# An antibody Fv against a Pseudomonadota toxin

The target, a toxin or one domain of it (residues unprefixed): MGIGLAECAEAIREGRLLDQLESTNYPGQKIAVVEHNGYAFAVPYVENDEEIFLKTAFPSRKLTRKYLRN

The starting Fv (heavy chain H:, light chain L:, each numbered sequentially): VH: QVQLVQSGSELKKPGASVRISCKASGYTFTDYAINWVRQAPGQGLEWMGWIRTYTGKPTYAQAFTGRFVFSLDTSVNTAYLQINSLEAGDTAVYYCARGFLIARYTILYWGQGTLVTVSS VL: QSALTQPPSASGSPGQSVTISCTGTSSYDIDSYYVSWYQQHPGSAPKLIIYEASNRPSGVPDRFSGSKSGNTASLTVSGLQAEDEADYYCSSSKLRKFVVFGGGTKLTVL

Here is the predicted structure of the unmutated complex.
Amino acid sequence: MGIGLAECAEAIREGRLLDQLESTNYPGQKIAVVEHNGYAFAVPYVENDEEIFLKTAFPSRKLTRKYLRN
Amino acid sequence: QVQLVQSGSELKKPGASVRISCKASGYTFTDYAINWVRQAPGQGLEWMGWIRTYTGKPTYAQAFTGRFVFSLDTSVNTAYLQINSLEAGDTAVYYCARGFLIARYTILYWGQGTLVTVSS
Amino acid sequence: QSALTQPPSASGSPGQSVTISCTGTSSYDIDSYYVSWYQQHPGSAPKLIIYEASNRPSGVPDRFSGSKSGNTASLTVSGLQAEDEADYYCSSSKLRKFVVFGGGTKLTVL
Repeated sequence: MGIGLAECAEAIREGRLLDQLESTNYPGQKIAVVEHNGYAFAVPYVENDEEIFLKTAFPSRKLTRKYLRN
Repeated sequence: QVQLVQSGSELKKPGASVRISCKASGYTFTDYAINWVRQAPGQGLEWMGWIRTYTGKPTYAQAFTGRFVFSLDTSVNTAYLQINSLEAGDTAVYYCARGFLIARYTILYWGQGTLVTVSS
Repeated sequence: QSALTQPPSASGSPGQSVTISCTGTSSYDIDSYYVSWYQQHPGSAPKLIIYEASNRPSGVPDRFSGSKSGNTASLTVSGLQAEDEADYYCSSSKLRKFVVFGGGTKLTVL
């Protein structure tokens, strides 16, 4: 069920970025929703014109239901 | 640092073809899609589509699904726009452009533009 | 015609503020879309000045600010300077959707 950050980057390059969301818990933080092996992962990140940093990746049943099982 | 350098202006007759090149430097070419944007003289910006450089898969805006072809040569970090069966209405400046990695829908870097003039 | 409406022109005197609007339609509501603004001087490529409605890239002066409320995004240029005379385009997009540009606004500094 897990995914490494390198796999998240590859998924993004391949077009498996499902959405980009605002964080409800920390203003200004963005969440990338990434598909991997039929499951949705939440990937908190920072991206601006100078840097990009993927912080972590964790599976989400809620996001899987919303984006992949309609 | 990030730089997109396009080929020079073109003067063509109707019915001919043209290929515009866009050479990227200062970043990992296959990490970022290349957008193409058209601007006819005195007109606004018009998104033509993009090509995912990792897969080579193009996506065209509806108006550009016919005579316009996006392609790549990843060995020289170059994207191409080919326009076939040129018409007078194709006279425009054509830009290649690169967005952010995740917010890929926002263009951050632009090439200098290539003027294509179609005249009989 | 674009799904994003901008006024065709705007003007202000040096030192004043000008706001340029960018409004979607009933069928193209930009409330949930990412909006950016581009500045274009004659003969030059566009330059990103605002992204995600209100963020400035490095090197863009803080007299450029952006906001979005409902179906309208706004670009405000305060402390107008002569070099701000340019065309300004809004753009909207959402992941897995096409990118749309507004028709552009010619800003004149009087």

All structures and binding outcomes here were computed, and none rests on a measured affinity.

## CDR-H3 and CDR-L2

The first round, H:R104K in CDR-H3, was predicted to be tolerated. Arginine had hydrogen-bonded to the backbone of I12, whereas lysine found no lasting partner. That bond appeared dispensable, and the starting design remained the current lead.

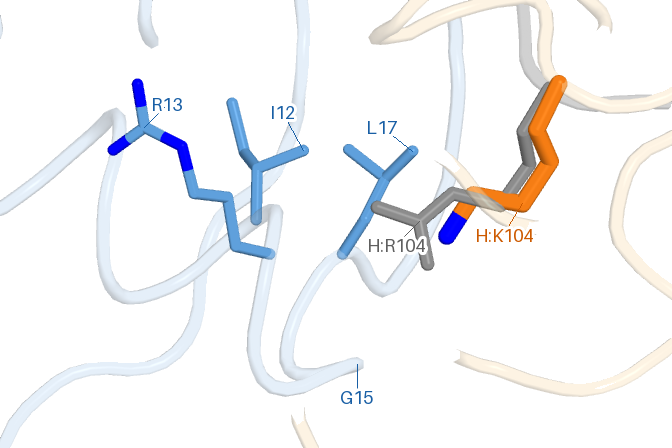
H:R104K beside I12, R13, G15 and L17, with the old side chain gray, the new one orange and target residues blue. These views use one predicted model apiece and draw its polar contacts as dashes; a bond that most other predictions lack is treated as absent in the text.

With H:L101T, in the same loop, computed binding went down sharply. Leucine had rested against I12 and I52 while its backbone bonded to E47. The threonine variant could not be placed reliably on the target, so its contacts were unknown. A short, polar side chain probably could not cover this hydrophobic patch.

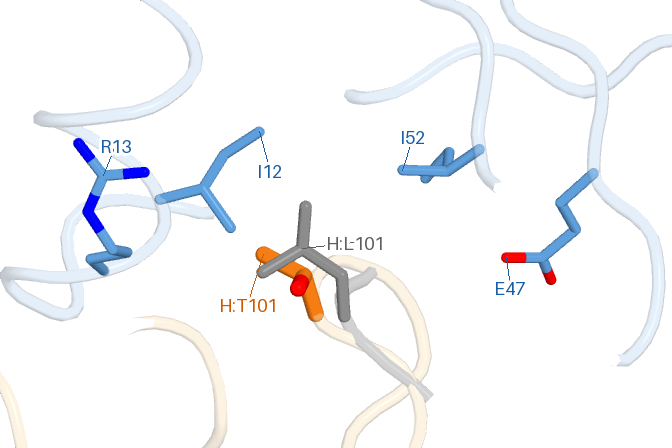
H:L101T with I12, R13, E47 and I52.

H:L101R left computed binding about level and was not kept. Arginine retained the I52 contact and the E47 backbone bond, but gave up I12 and put a positive charge near R13. Elsewhere, H:R104 lost its bond, L:S58 eased away from E50, and L:Y34 exchanged its Q20 backbone bond for contacts with E22 and K30. Arginine's long hydrocarbon stem may have stood in for leucine as threonine could not.

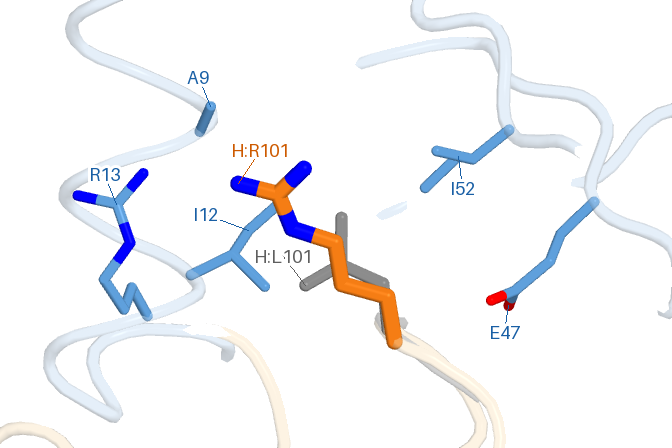
H:L101R with A9, I12, R13, E47 and I52.

In CDR-L2, L:S58N was predicted to be tolerated, without displacing the current lead. Like serine, asparagine bonded to D49 through its backbone, and both touched and hydrogen-bonded to E50. Either small polar residue seemed to suit this acidic loop.

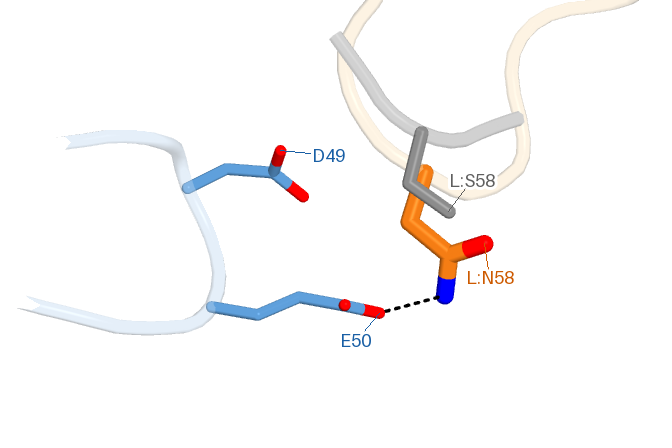
L:S58N with D49 and E50.

Back in CDR-H3, H:I102N was predicted to be severely damaging. Isoleucine had nestled among I12, L17, Y45 and I52, with a backbone bond to E47. No trustworthy binding arrangement emerged for asparagine. Although similar in size, it carries an amide that would probably be costly to bury among such nonpolar neighbours.

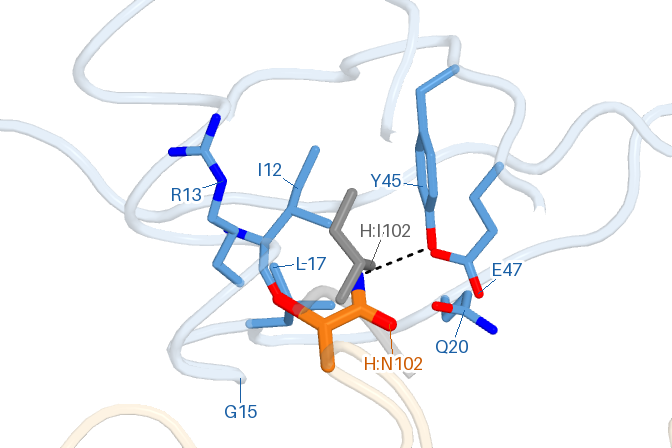
H:I102N with I12, L17, Y45, E47 and nearby residues.

H:I102P was predicted to weaken binding greatly, again leaving the complex too uncertain to read. Proline is nonpolar, but its ring reaches less far than isoleucine, constrains the loop and removes the backbone NH. It may have compromised both the hydrophobic fit and the pairing with E47. Isoleucine stayed.

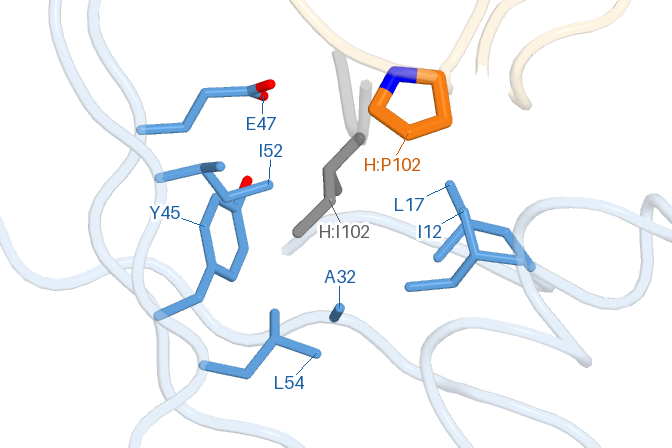
H:I102P laid onto the earlier design's pose, with I12, L17, Y45, E47 and I52 among the residues shown.

## Around the rim of the interface

The CDR-L3 replacement L:R96H made no clear difference to computed binding and was set aside. Arginine had only grazed G15, L17 and L18, while histidine hydrogen-bonded to the L18 backbone. Losses elsewhere may have cancelled that gain: H:L101 left I12, and the bonds from H:R104 to I12 and L:Y34 to Q20 disappeared.

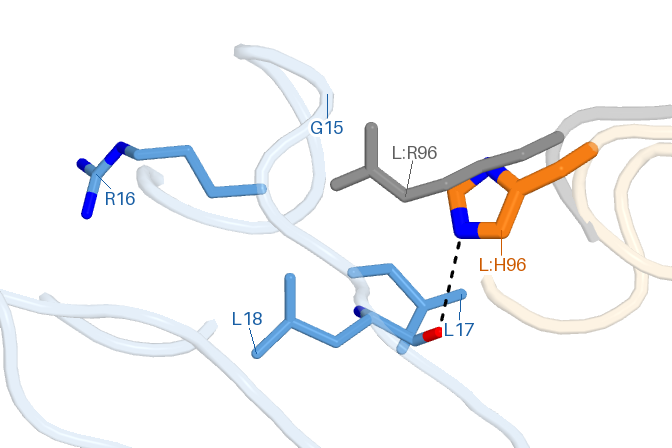
L:R96H with G15, R16, L17 and L18.

H:T55S in CDR-H2 was predicted to be tolerated, with no gain to carry forward. Threonine had brushed E14, serine made no persistent contact, and L:S58 fitted less closely against E50. The deleted methyl group apparently contributed little.

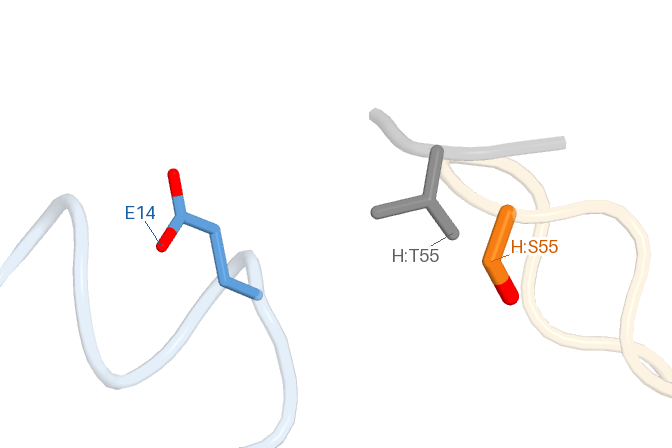
H:T55S with E14.

Computed binding also held steady with H:Y105H in CDR-H3. Neither ring engaged the target consistently in this design, which probably explained the indifference. The H:R104 bond to I12 was lost again, and tyrosine was retained.

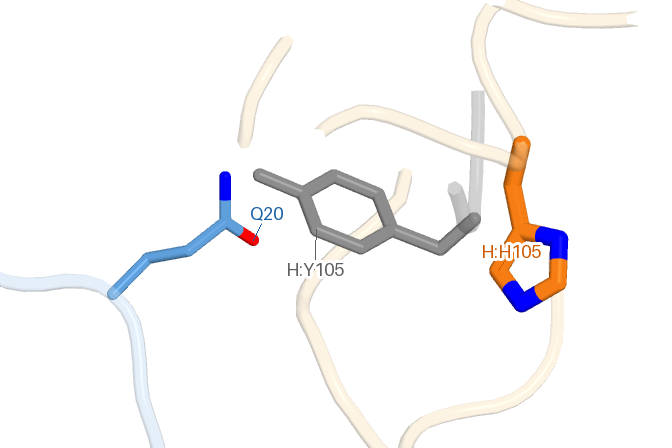
H:Y105H with Q20.

For H:A103S, also in CDR-H3, the prediction was neutral, so alanine stayed. Serine preserved alanine's backbone bond to E47 and added a hydrogen bond to Q20, but L:Y34 lost its bond to the Q20 backbone. This looked like a trade: a new hydrogen bond need not be a net gain.

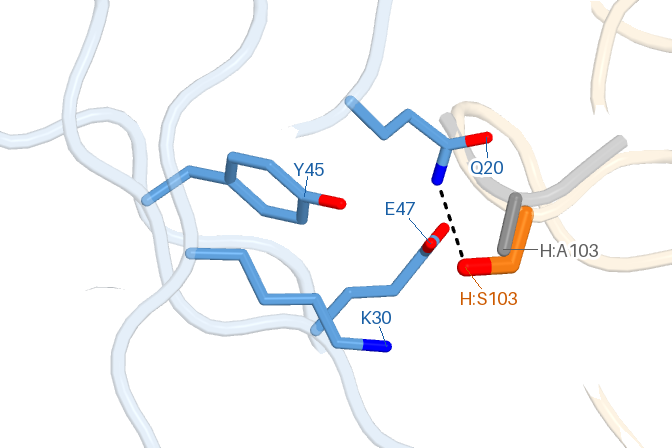
H:A103S with Q20, K30, Y45 and E47.

H:T30E in CDR-H1 was predicted to be tolerated but was not adopted. Glutamate could in principle pair with R13, yet it only skimmed that residue, as threonine had, and H:R104 lost its I12 bond. An opposite charge nearby was not enough to produce a salt bridge.

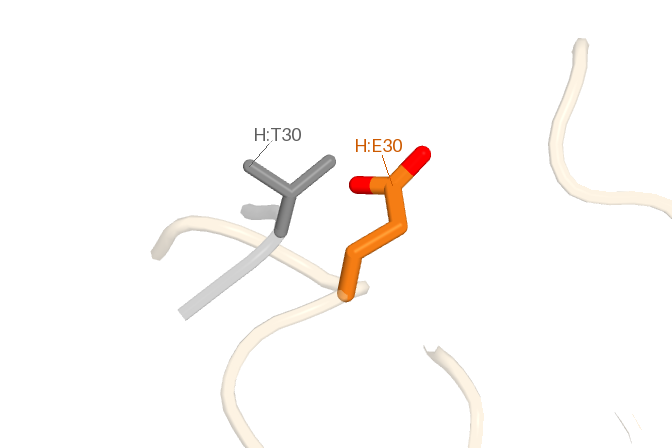
H:T30E, with no target residue close enough to be drawn.

## Facing the stretch from G15 to Q20

H:R52Y in CDR-H2 was predicted to strengthen binding and became the current lead. Both residues lay against G15, in a target loop. Glycine leaves its backbone exposed, and a flat ring may cover it better than a flexible, charged chain. Meanwhile, L:Y34 left Q20 to hydrogen-bond with E22 and touch K30. Since that bond also appeared with the neutral H:L101R, the contacts did not fully explain the gain.

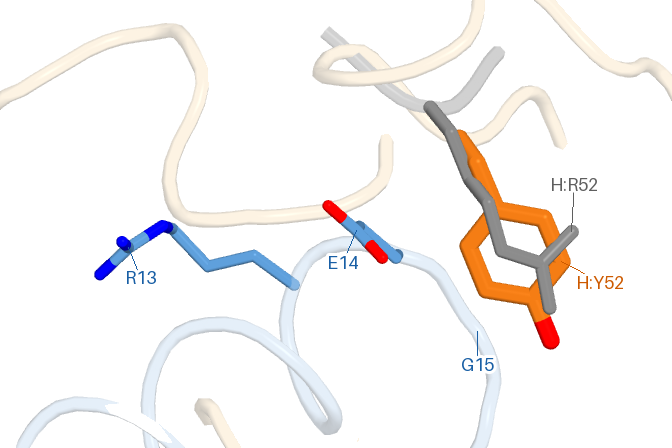
H:R52Y with R13, E14 and G15.

Computed binding went up with L:L95V in CDR-L3, which joined H:R52Y in the current lead. Valine touched L17, L18, D19 and Q20, just as leucine did in the preceding lead, and L:Y34 regained contact with Q20. The shorter hydrophobic side chain may have let the light chain settle more snugly against this stretch.

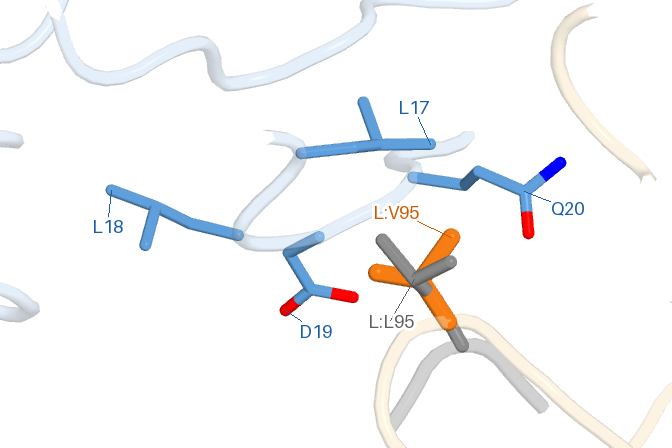
L:L95V with L17, L18, D19 and Q20.

The next round repeated H:Y105H on the current lead, where it was predicted to be damaging. By now the tyrosine leaned against Q20 and hydrogen-bonded to it, while histidine kept neither interaction, probably for lack of reach. Tyrosine stayed. A replacement that was neutral earlier had become costly, apparently because the position had acquired a partner.

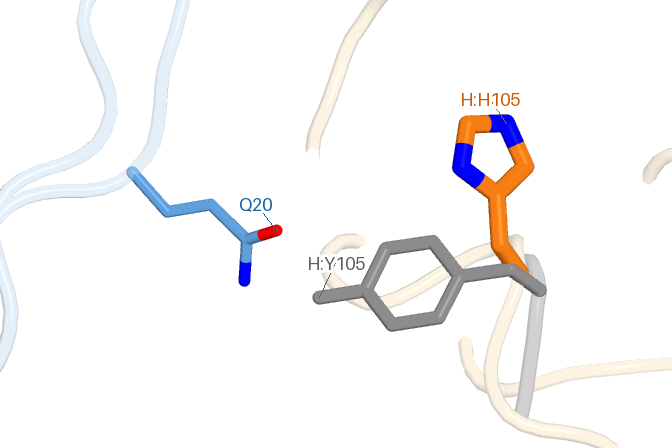
H:Y105H in the updated lead, with Q20.

## CDR-H3 and CDR-H1

H:F100G in CDR-H3 was predicted to be tolerated, leaving the current lead unchanged. Phenylalanine had spread across E47, N48 and D49, whereas glycine scarcely reached E47. The framework residue L:Y51 gained close contact and hydrogen bonding with D49, while L:V95 lost L18. Compensation by L:Y51 may explain why removing a whole ring cost so little.

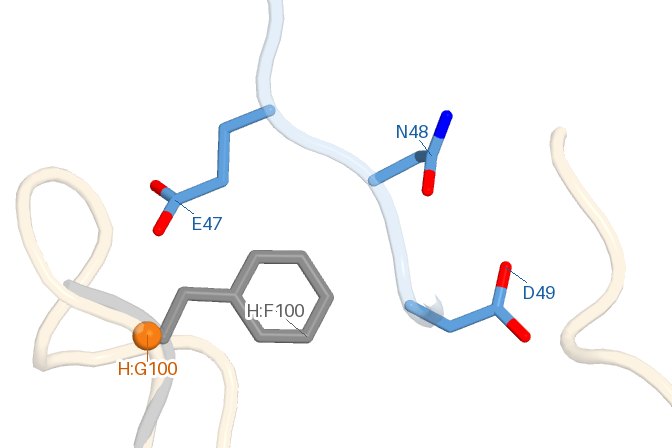
H:F100G with E47, N48 and D49.

At the neighbouring position, H:L101F was predicted to be advantageous and entered the current lead. Phenylalanine kept leucine's contacts with I12 and I52 and the backbone bond to E47, and extended to A9 and R13 on the target helix. H:D31 fitted less closely against R13 but kept its salt bridge. Taken with threonine and arginine, this suggested a site that needed reach and rewarded a broad nonpolar surface.

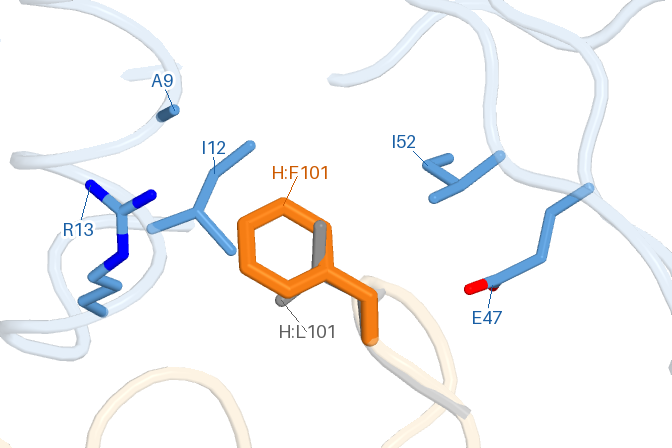
H:L101F with A9, I12, R13, E47 and I52.

H:T30S in CDR-H1 left computed binding essentially unchanged and was not kept. Serine, like threonine, made only glancing contact with R13, and H:I102 lost touch with I52. As with glutamate, the position seemed too peripheral to matter much.

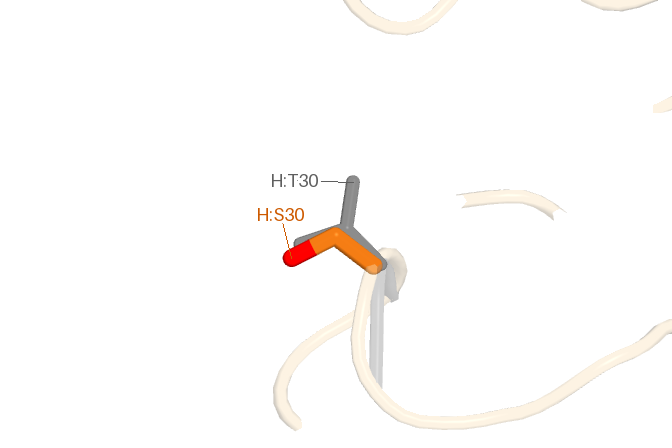
H:T30S, with no target residue near enough to be shown.

## What the target wants from a binder

The best design carried H:R52Y, L:L95V and H:L101F, and was predicted to bind far better than the start, with a confidently modelled interface.

Its sequence: VH: QVQLVQSGSELKKPGASVRISCKASGYTFTDYAINWVRQAPGQGLEWMGWIYTYTGKPTYAQAFTGRFVFSLDTSVNTAYLQINSLEAGDTAVYYCARGFFIARYTILYWGQGTLVTVSS VL: QSALTQPPSASGSPGQSVTISCTGTSSYDIDSYYVSWYQQHPGSAPKLIIYEASNRPSGVPDRFSGSKSGNTASLTVSGLQAEDEADYYCSSSKVRKFVVFGGGTKLTVL

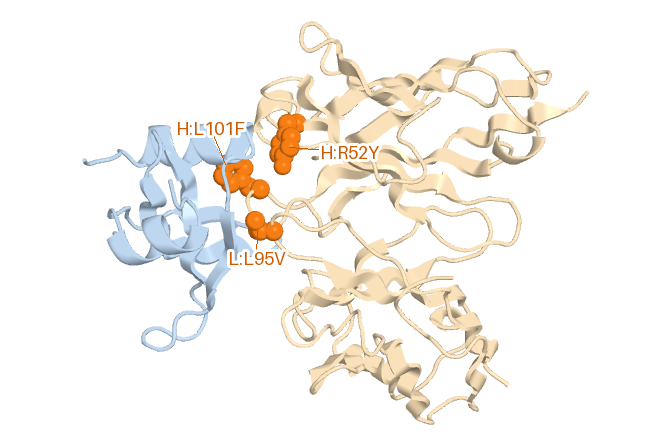
The final complex, with the target pale blue, the binder pale orange and side chains that differ from the start as orange spheres.

The predictions favored a hydrophobic CDR-H3 core around I12, Y45 and I52, with a large aromatic residue at H:101 and isoleucine at H:102. The backbone from H:101 to H:103 hydrogen-bonded to E47, on a target strand. Around that core, they favored tyrosine at H:52 over G15, compact valine at L:95 along L17 to Q20, and tyrosine at H:105 once it could reach Q20.

Polar contacts framed the site: salt bridges from H:D31 to R13 and L:E52 to K30, and hydrogen bonds from L:Y34 to E22 and L:S58 to D49 and E50. H:Y54 covered E10, R13 and E14. Of these positions, only L:58 was varied, and it accepted asparagine.

The predictions argued against a short polar residue at H:101, asparagine or proline at H:102, and histidine at an engaged H:105. Replacements at H:30, H:55, H:100, H:103, H:104 and L:96 changed little, even when they added a hydrogen bond. Overall, the models favored well-fitted nonpolar and aromatic surfaces over extra polar contacts.